A site built mostly from β-strands poses a mixed chemical problem. Its backbone groups need hydrogen-bond partners, its nonpolar side chains favor burial, and its charges are costly to strip of water unless something compensates. The target here, a DUF5666 domain-containing protein from unclassified Rhodobacterales, presented such a surface.

Target sequence: MRRIPLAITALALLASACAAPEPVVVSSETTAQMRGVIEIIDPVTRQVVVRGEDGRAVTVTLPPEARNFDQLKPGDRVAAIYAESVAARMATPDDRRETVIGTAAGRAPVGAAPGAAAGMALTSVVTWVGYDSATMIATFTGPTGLTHSVAVPAEMRAFAAARRPGDLVAIDYSEAMAIGVEKIGG

Starting sequence of the 64-residue minibinder: MRFLFFFFILGFFLEFPNASKEDLLEFFKLQRKLIKYEDEGDAEKYEKQMKKYIKFVREKLKPQ

Co-folded model of the target and the binder:
């Protein structure tokens, strides 16, 4: 057995390098399960709003690769599983400046009835503009020159507040979700 | 691929526990304009629209 859990061996070599000081990386990870009723479907943005019994609303976007989008309709009772990870650090000269995006799509797991599943990963280097501590919104310029603003998760707010205009920030983002229509009595 | 689309539309930085249906419809309308101006490469209209979008989020959606 022993020598080769294949992927683990490669990762263990990287973990051994972690004995040296690492660049400061901040991250936020979220997992969630939710149940609710589809309230809004926007075919232009491909967003679905699920409203839970507690009144909370969550927006979910299904990429074009998620083929079962058209099977969802307002009033459907759904269950969703969601995982999200974002990490940020100061960029280094070796970081690529171009945004790299990978996407995947599939069917929802059998237990969730027919539905959709999707995943994406993004890496990008952005140019910092600023952080507004009253709104928790960071502003930065992407590689194409367009300015973007995003809400900053609590775990990343100290990092955002410490940036200066012109700082190059490397962002890694990944997301996975599955949504499916629940059967009655399920 | 659209950098804005993933950060705003997937909602990983914004949660709206008290948003009404009407506010969420307006939120999508504002996002469609951002997508349009990004696709057209119109930086001036995009930045004006972004300010309008941020104002709406701050005043109407009040994120946690």
């Amino acid at each position: 057995m022993r020598r080769i859990p294949l992927a683990i061996t490669a990762l263990a070599l990287l973990a051994s390098a972690c004995a040296a000081p690492e660049p400061v990386v901040v991250s936020s990870e979220t997992t969630a399960q939710m149940r609710g009723v589809i309230e809004i479907i926007d075919p232009v943005t491909r967003q679905v709003v699920v409203r839970g019994e507690d009144g909370r609303a969550v927006t979910v976007t299904l990429p074009p690769e998620a083929r079962n989008f058209d099977q969802l309709k307002p009033g459907d009772r759904v269950a969703a599983i969601y995982a999200e990870s974002v990490a940020a650090r100061m960029a280094t000269p070796d970081d690529r400046r171009e945004t790299v995006i990978g996407t995947a799509a599939g069917r929802a797991p059998v237990g969730a009835a027919p539905g959709a599943a999707a995943g994406m990963a993004l890496t990008s280097v952005v140019t910092w503009v600023g952080y507004d501590s009253a709104t928790m919104i960071a502003t930065f310029t992407g590689p194409t020159g367009l300015t973007h603003s995003v809400a900053v998760p609590a775990e990343m707010r100290a990092f955002a507040a410490a940036r200066r205009p012109g700082d190059l920030v490397a962002i890694d983002y990944s997301e996975a979700m599955a949504i499916g229509v629940e059967k009655i009595g399920g | 691929m659209r950098f804005l689309f993933f950060f705003f539309i997937l909602g990983f930085f914004l949660e709206f526990p008290n948003a009404s249906k009407e506010d969420l419809l307006e939120f999508f309308k504002l996002q469609r304009k951002l997508i349009k101006y990004e696709d057209e490469g119109d930086a001036e209209k995009y930045e004006k629209q972004m300010k309008k979008y941020i104002k709406f989020v701050r005043e109407k959606l009040k994120p946690q």

Every binding verdict here came from scoring predicted structures; nothing was measured. At each step, mutations were made in the incumbent, the best binder so far, and the variant was compared with it. The starting design had no reliable pose on the target.

The first step combined Leu10→Asn in the binder's first helix, Gln31→His in its second and Gln64→Ala at its C-terminus, none of which had defined contacts. The variant was inferior by the score and was discarded. It too lacked a dependable pose, leaving no structural explanation.

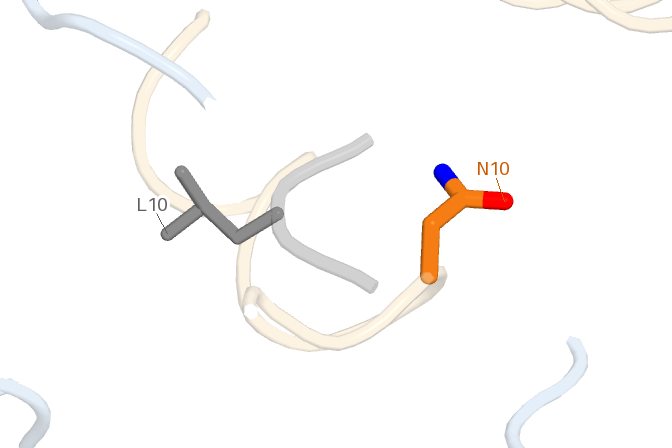
Leu10→Asn, with the old binder superposed on the new pose and no target residue near enough to draw; close-ups show old side chains in gray, new ones in orange and target residues in blue. In every panel, a dashed line is a polar contact in that particular model; only those that persist from model to model count as bonds in the text.

Step two paired Phe12→Arg, in a loop, with Phe28→Leu, in the second helix, again without known contacts. Superior by the score, this variant became the incumbent. A pose emerged in which Arg12 hydrogen-bonded to the backbone of target Thr61, lay against Tyr82 and formed a salt bridge with Glu175, while Leu28 met target Ile40 and Gln47. Charge pairing and a better nonpolar fit were both plausible causes, but could not be separated.

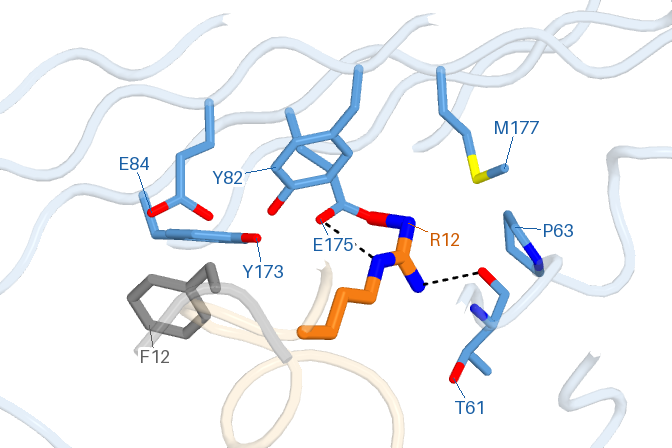
Phe12→Arg, with target Thr61, Tyr82, Glu175 and neighboring residues.

Step three made only Leu14→Gln, in the binder's strand, where leucine shared a backbone hydrogen bond with target Thr59. The score ranked it superior, and it was kept. That bond persisted; binder Phe5 gained contact with target Pro143, and Arg12 exchanged target Tyr82 for Met177. Since position 14 engaged the target through its backbone, a polar side chain may simply have suited solvent exposure better.

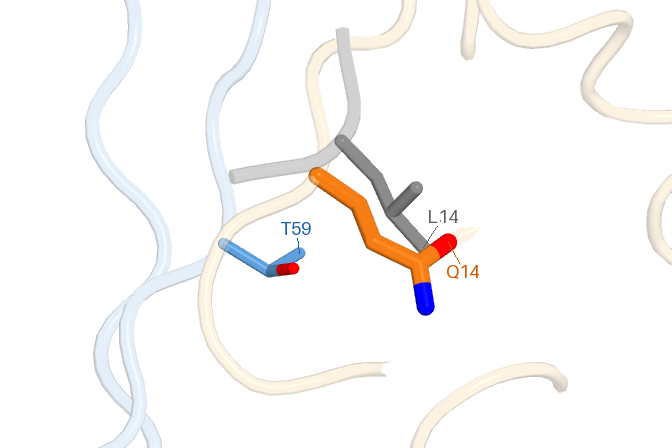
Leu14→Gln, with target Thr59.

In step four, Lys21→Arg and Phe27→Tyr altered the second helix, where the lysine touched target Glu39 and Ile40 and the phenylalanine touched Thr59. The score was essentially unchanged, so the incumbent stayed. Arg21 kept Ile40 and hydrogen-bonded to the Glu39 backbone, and Tyr27 still met Thr59. Preserving the charge and the ring apparently preserved their roles.

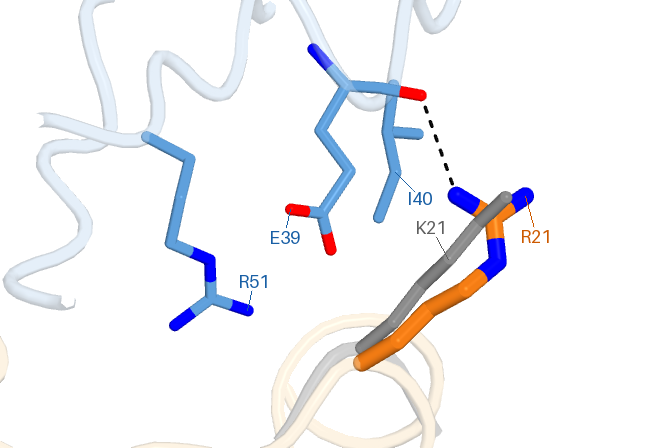
Lys21→Arg, with target Glu39, Ile40 and Arg51.

Step five introduced Phe6→Trp and Arg12→Met. The phenylalanine, in the first helix, had no persistent partner, whereas the arginine contacted target Thr61, Pro63, Glu175 and Met177. The variant scored about level and was not adopted. In a shifted pose, Trp6 reached target Thr45 and Thr61, while Met12 kept the backbone bond to Thr61 and lay against Ala118, Met120, Glu175 and Met177. New packing may have offset the loss of the Glu175 salt bridge and of binder Phe5's contacts with target Ser124 and Pro143.

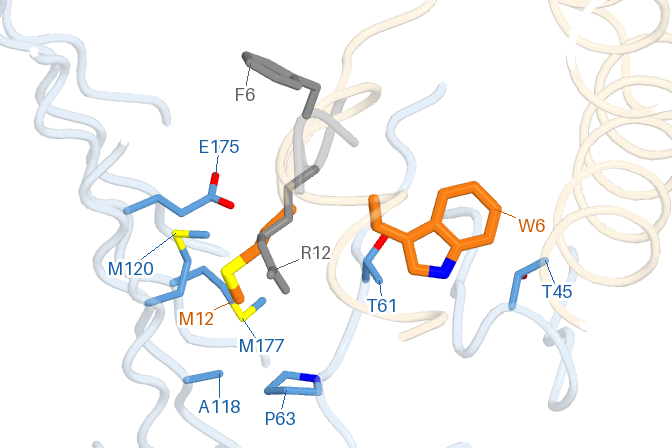
Arg12→Met and Phe6→Trp, with target residues including Thr45, Thr61, Met120 and Glu175.

Step six comprised Phe16→Leu, Glu38→Asp and Glu47→Gln. Phe16, in the strand, bonded backbone to backbone with target Ala57 and rested on Thr59; helical Glu38 touched target Leu146, and Glu47 grazed Thr147. The result was far inferior by the score and was rejected. No credible pose remained. Losing the ring may have unsettled the strand pairing, although either helix mutation could have contributed.

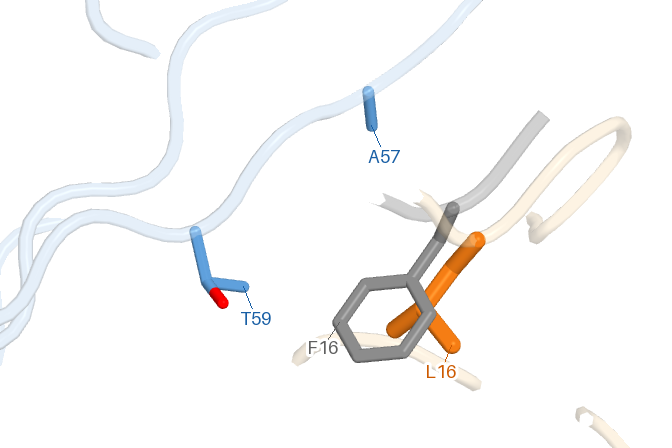
Phe16→Leu, with target Ala57 and Thr59.

Three aromatic residues were replaced in step seven: Phe6→Asn, Phe16→Ala and Tyr46→Thr. Phe6 had no lasting contact, Phe16 adjoined target Ala57 and Thr59, and Tyr46, in the third helix, packed against target Leu146, Thr147 and His148, hydrogen-bonding to the histidine. By the score the variant was greatly inferior, and the incumbent stood. The complex could no longer be placed reliably, perhaps because the smaller side chains left both the interface and the binder's fold underpacked.

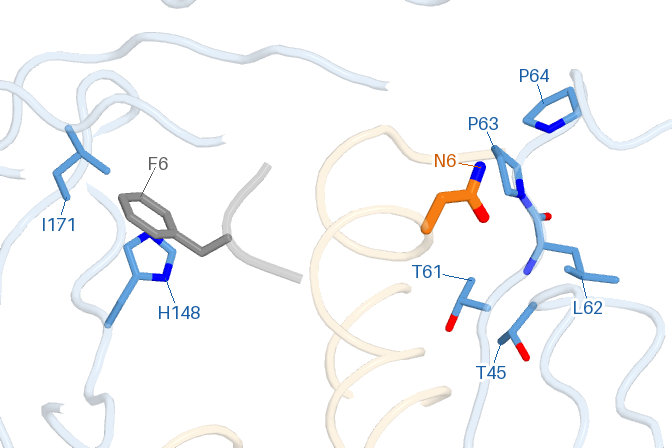
Phe6→Asn, with the variant superposed on the earlier pose near target Thr45, Thr61 and Pro63.

Step eight applied Phe13→Ile and Glu15→Leu to the strand. Phe13 sat among target Ala32, Val58, Val60 and Tyr82, while Glu15 touched Val58 and formed a salt bridge with Arg56. This pair proved far inferior by the score and was dropped. With no trustworthy pose, the cause was uncertain: isoleucine may have underfilled the ring's nonpolar pocket, or leucine may have sat poorly beside Arg56.

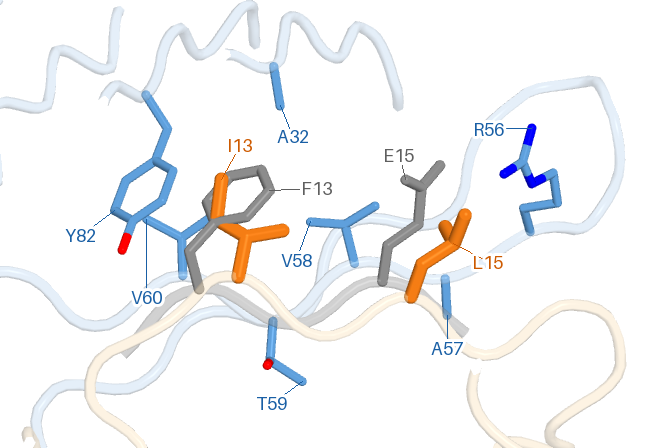
Phe13→Ile and Glu15→Leu, with target residues including Ala32, Arg56, Val58, Val60 and Tyr82.

Step nine brought together Phe3→Tyr, Leu10→Gln and Glu15→Gln. Phe3, in the N-terminal loop, had touched target Ile101, Leu10 had touched Val150, and Glu15 had paired with Arg56. The combination was superior by the score and took over as incumbent. Tyr3 hydrogen-bonded to target Glu65 and contacted Ile101, Thr103 and Met120. Gln10 had no regular partner, but binder Ile9 now covered target Val150 and Phe5 reached Val126, while Arg12 gained a backbone hydrogen bond with target Tyr82. Gln15 kept Val58 without the salt bridge, which was evidently dispensable here. Broader N-terminal packing may explain the gain, though no single mutation could be credited.

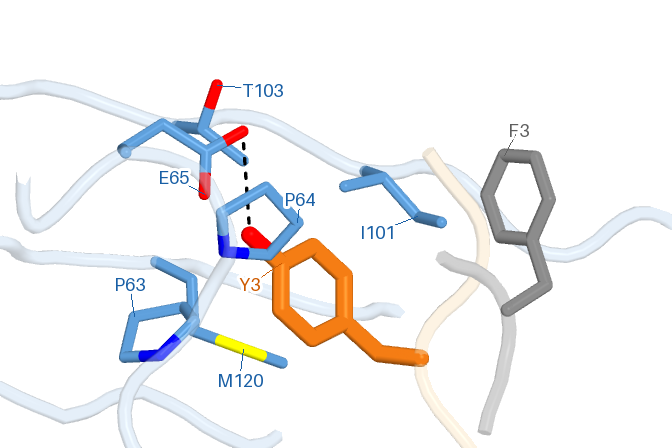
Phe3→Tyr, with the old binder superposed on the new pose near target Glu65, Ile101, Thr103 and Met120.

Arg2→Leu and Arg58→Ile made up step ten. Arg2 had no stable partner, and Arg58, in the third helix, leaned on target Thr135. The score hardly moved, and neither was retained. Leu2 remained unengaged and Ile58 still met Thr135, suggesting that this contact needed no charge. Binder Arg12 lost its bond to target Tyr82 without evident cost.

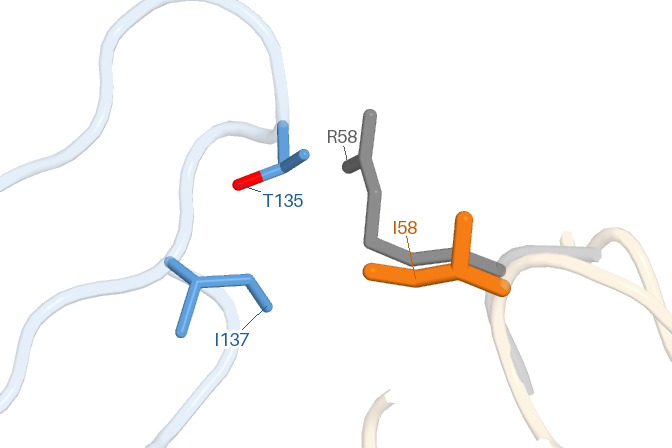
Arg58→Ile, with target Thr135 and Ile137.

Step eleven tested Leu25→Phe, Asp42→Asn and Met50→Ile. Leu25 had contacted target Ile40, Asp42 had brushed Leu146, and Met50, in the third helix, had lain across His148 and Ser149. The variant was inferior by the score and was set aside. Phe25 and Asn42 preserved their predecessors' contacts, but Ile50 no longer held on to the target; binder Tyr46 also lost target Thr147, and Arg12 its bond to Tyr82. Isoleucine, shorter and β-branched, probably lacked methionine's reach, though it was not tested alone.

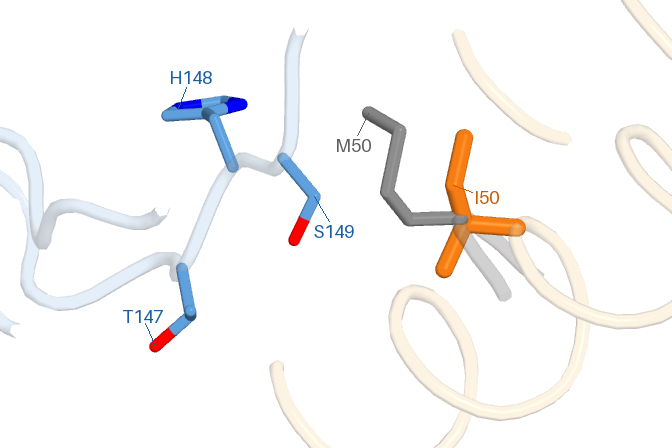
Met50→Ile, with target Thr147, His148 and Ser149.

In step twelve, Ala19→His changed a loop residue whose backbone bonded to target Arg51, and Glu38→Phe replaced a contact with target Leu146. The outcome was a near tie, leaving the incumbent in place. His19 kept the bond, and Phe38 added target His148. Elsewhere gains and losses may have cancelled: binder Leu4 and Phe6 found partners, while Phe5, Phe8 and Ile9 lost target Val126, Tyr173 and Val150, respectively.

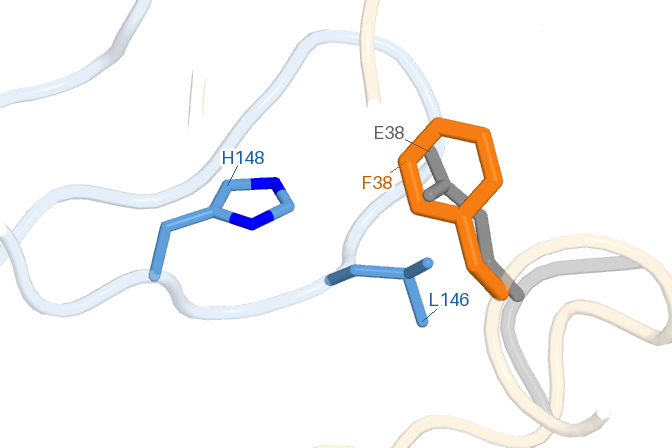
Glu38→Phe, with target Leu146 and His148.

Step thirteen consisted of Gln15→Asn, at the strand position touching target Val58. The score was much the same, and glutamine was retained. Asparagine also reached Val58, so the shorter amide seemed sufficient.

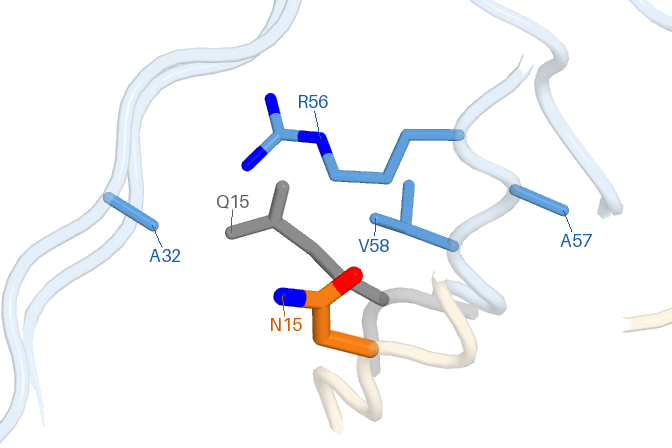
Gln15→Asn, with target Ala32, Arg56, Ala57 and Val58.

Step fourteen joined Leu4→Arg, in the N-terminal loop, with Lys55→Glu, in the third helix; neither original residue had a consistent target contact. This variant, superior by the score, replaced the incumbent. Arg4 hydrogen-bonded to the backbone of target Val44, and binder Tyr3 gained target Thr99 and Leu122, although Arg12 lost its bond to Tyr82. Arginine's long, hydrogen-donating side chain may have anchored the loop. Glu55 made no lasting contact, but an indirect contribution remained possible.

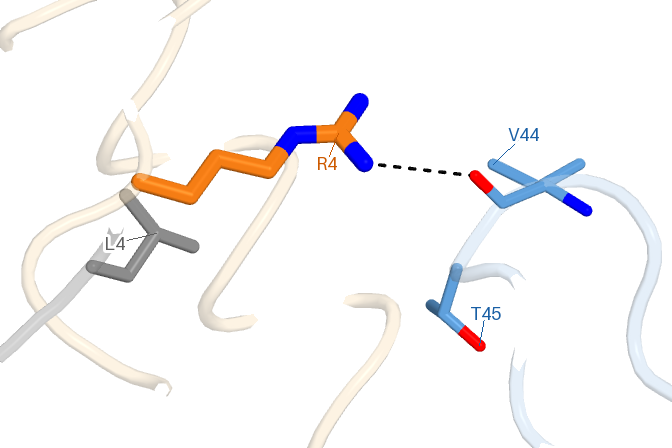
Leu4→Arg, with target Val44 and Thr45.

Step fifteen involved Phe7→Leu, Pro17→Lys and Gln64→Asn. Phe7, in the first helix, spanned target Gln47 and Thr61, Pro17 rested against Arg56, and Gln64 had no regular partner. The score placed the variant inferior, and it was declined. Leu7 retained only Thr61, Lys17 merely skimmed target Gly55 and Arg56, and Asn64 stayed free. Binder Phe5 gained target Phe140, but Arg12 lost Pro63 and Glu47 lost Thr147. Reduced coverage, or a positive charge beside Arg56, could have been responsible.

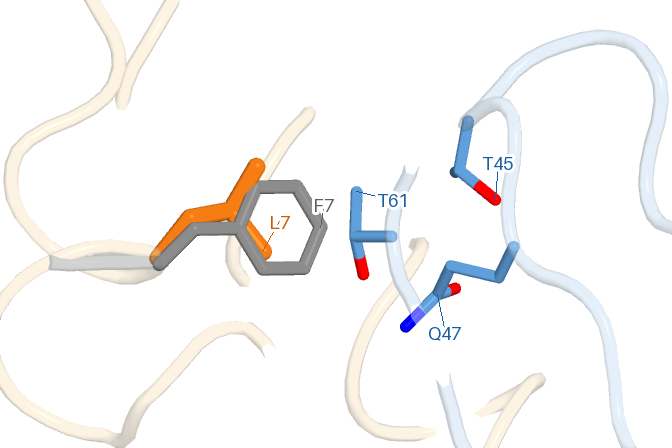
Phe7→Leu, with target Thr45, Gln47 and Thr61.

Step sixteen combined Phe16→Tyr, Ala19→Met and Glu38→Asp, at positions contacting target Ala57 and Thr59, Arg51, and Leu146, respectively. It was far inferior by the score and was not carried forward. No reliable pose was found. All three variants altering Phe16 had now lost the pose, suggesting a need for an unsubstituted ring. Each carried other mutations, however, and two shared Glu38→Asp, whose shorter side chain is less favorable in a helix.

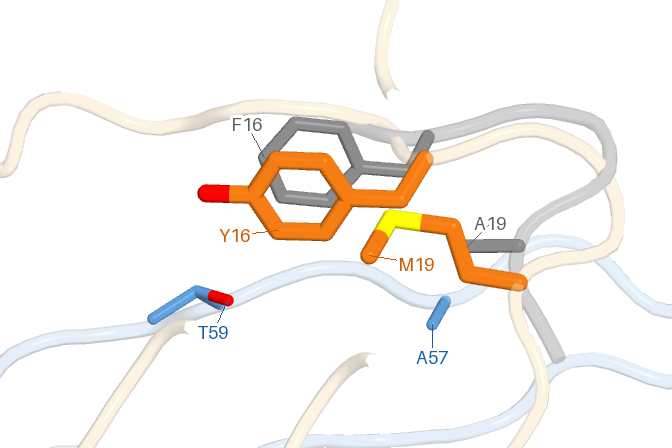
Phe16→Tyr and Ala19→Met, with target Ala57 and Thr59.

The best design overall was therefore that of step fourteen, carrying Phe3→Tyr, Leu4→Arg, Leu10→Gln, Phe12→Arg, Leu14→Gln, Glu15→Gln, Phe28→Leu and Lys55→Glu. It was far superior to the start by the score, and its predicted interface was confident.

Final sequence: MRYRFFFFIQGRFQQFPNASKEDLLEFLKLQRKLIKYEDEGDAEKYEKQMKKYIEFVREKLKPQ

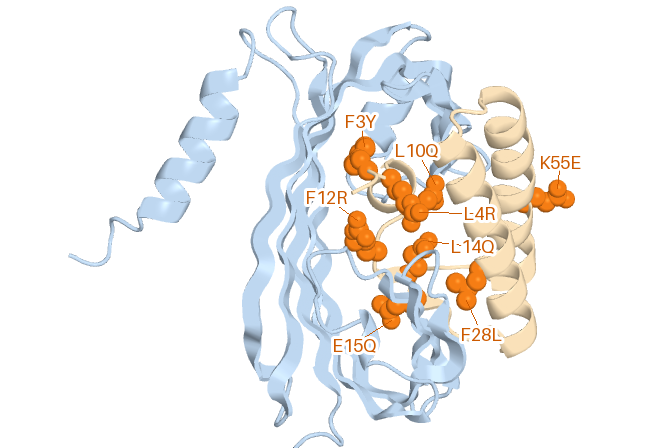
The whole final complex, with the target in pale blue, the binder in pale orange and side chains differing from the start as orange spheres.

Taken together, the predictions favored a binder whose residues 12, 14 and 16 paired backbone to backbone with target Thr61, Thr59 and Ala57. Along that strand they favored phenylalanine at 13, against target Ala32, Val58, Val60 and Tyr82, phenylalanine at 16, and polar amides at 14 and 15. Binder Arg12 complemented target Glu175, although methionine was tolerated alongside Trp6.

Around the strand, the preferred design covered target Leu122 and its surroundings with Tyr3, Phe5 and Phe8, spanned target Gln47 and Thr61 with Phe7, and reached the target Val44 backbone with Arg4. Its Leu25 and Leu28 met target Ile40, while Tyr46 and the long, flexible Met50 lay along target Leu146 to Ser149. On the evidence of combined mutations only, the predictions disfavored replacing binder Phe16, shrinking the rings at 7, 13 or 46, and introducing isoleucine at 50, lysine at 17 or aspartate at 38.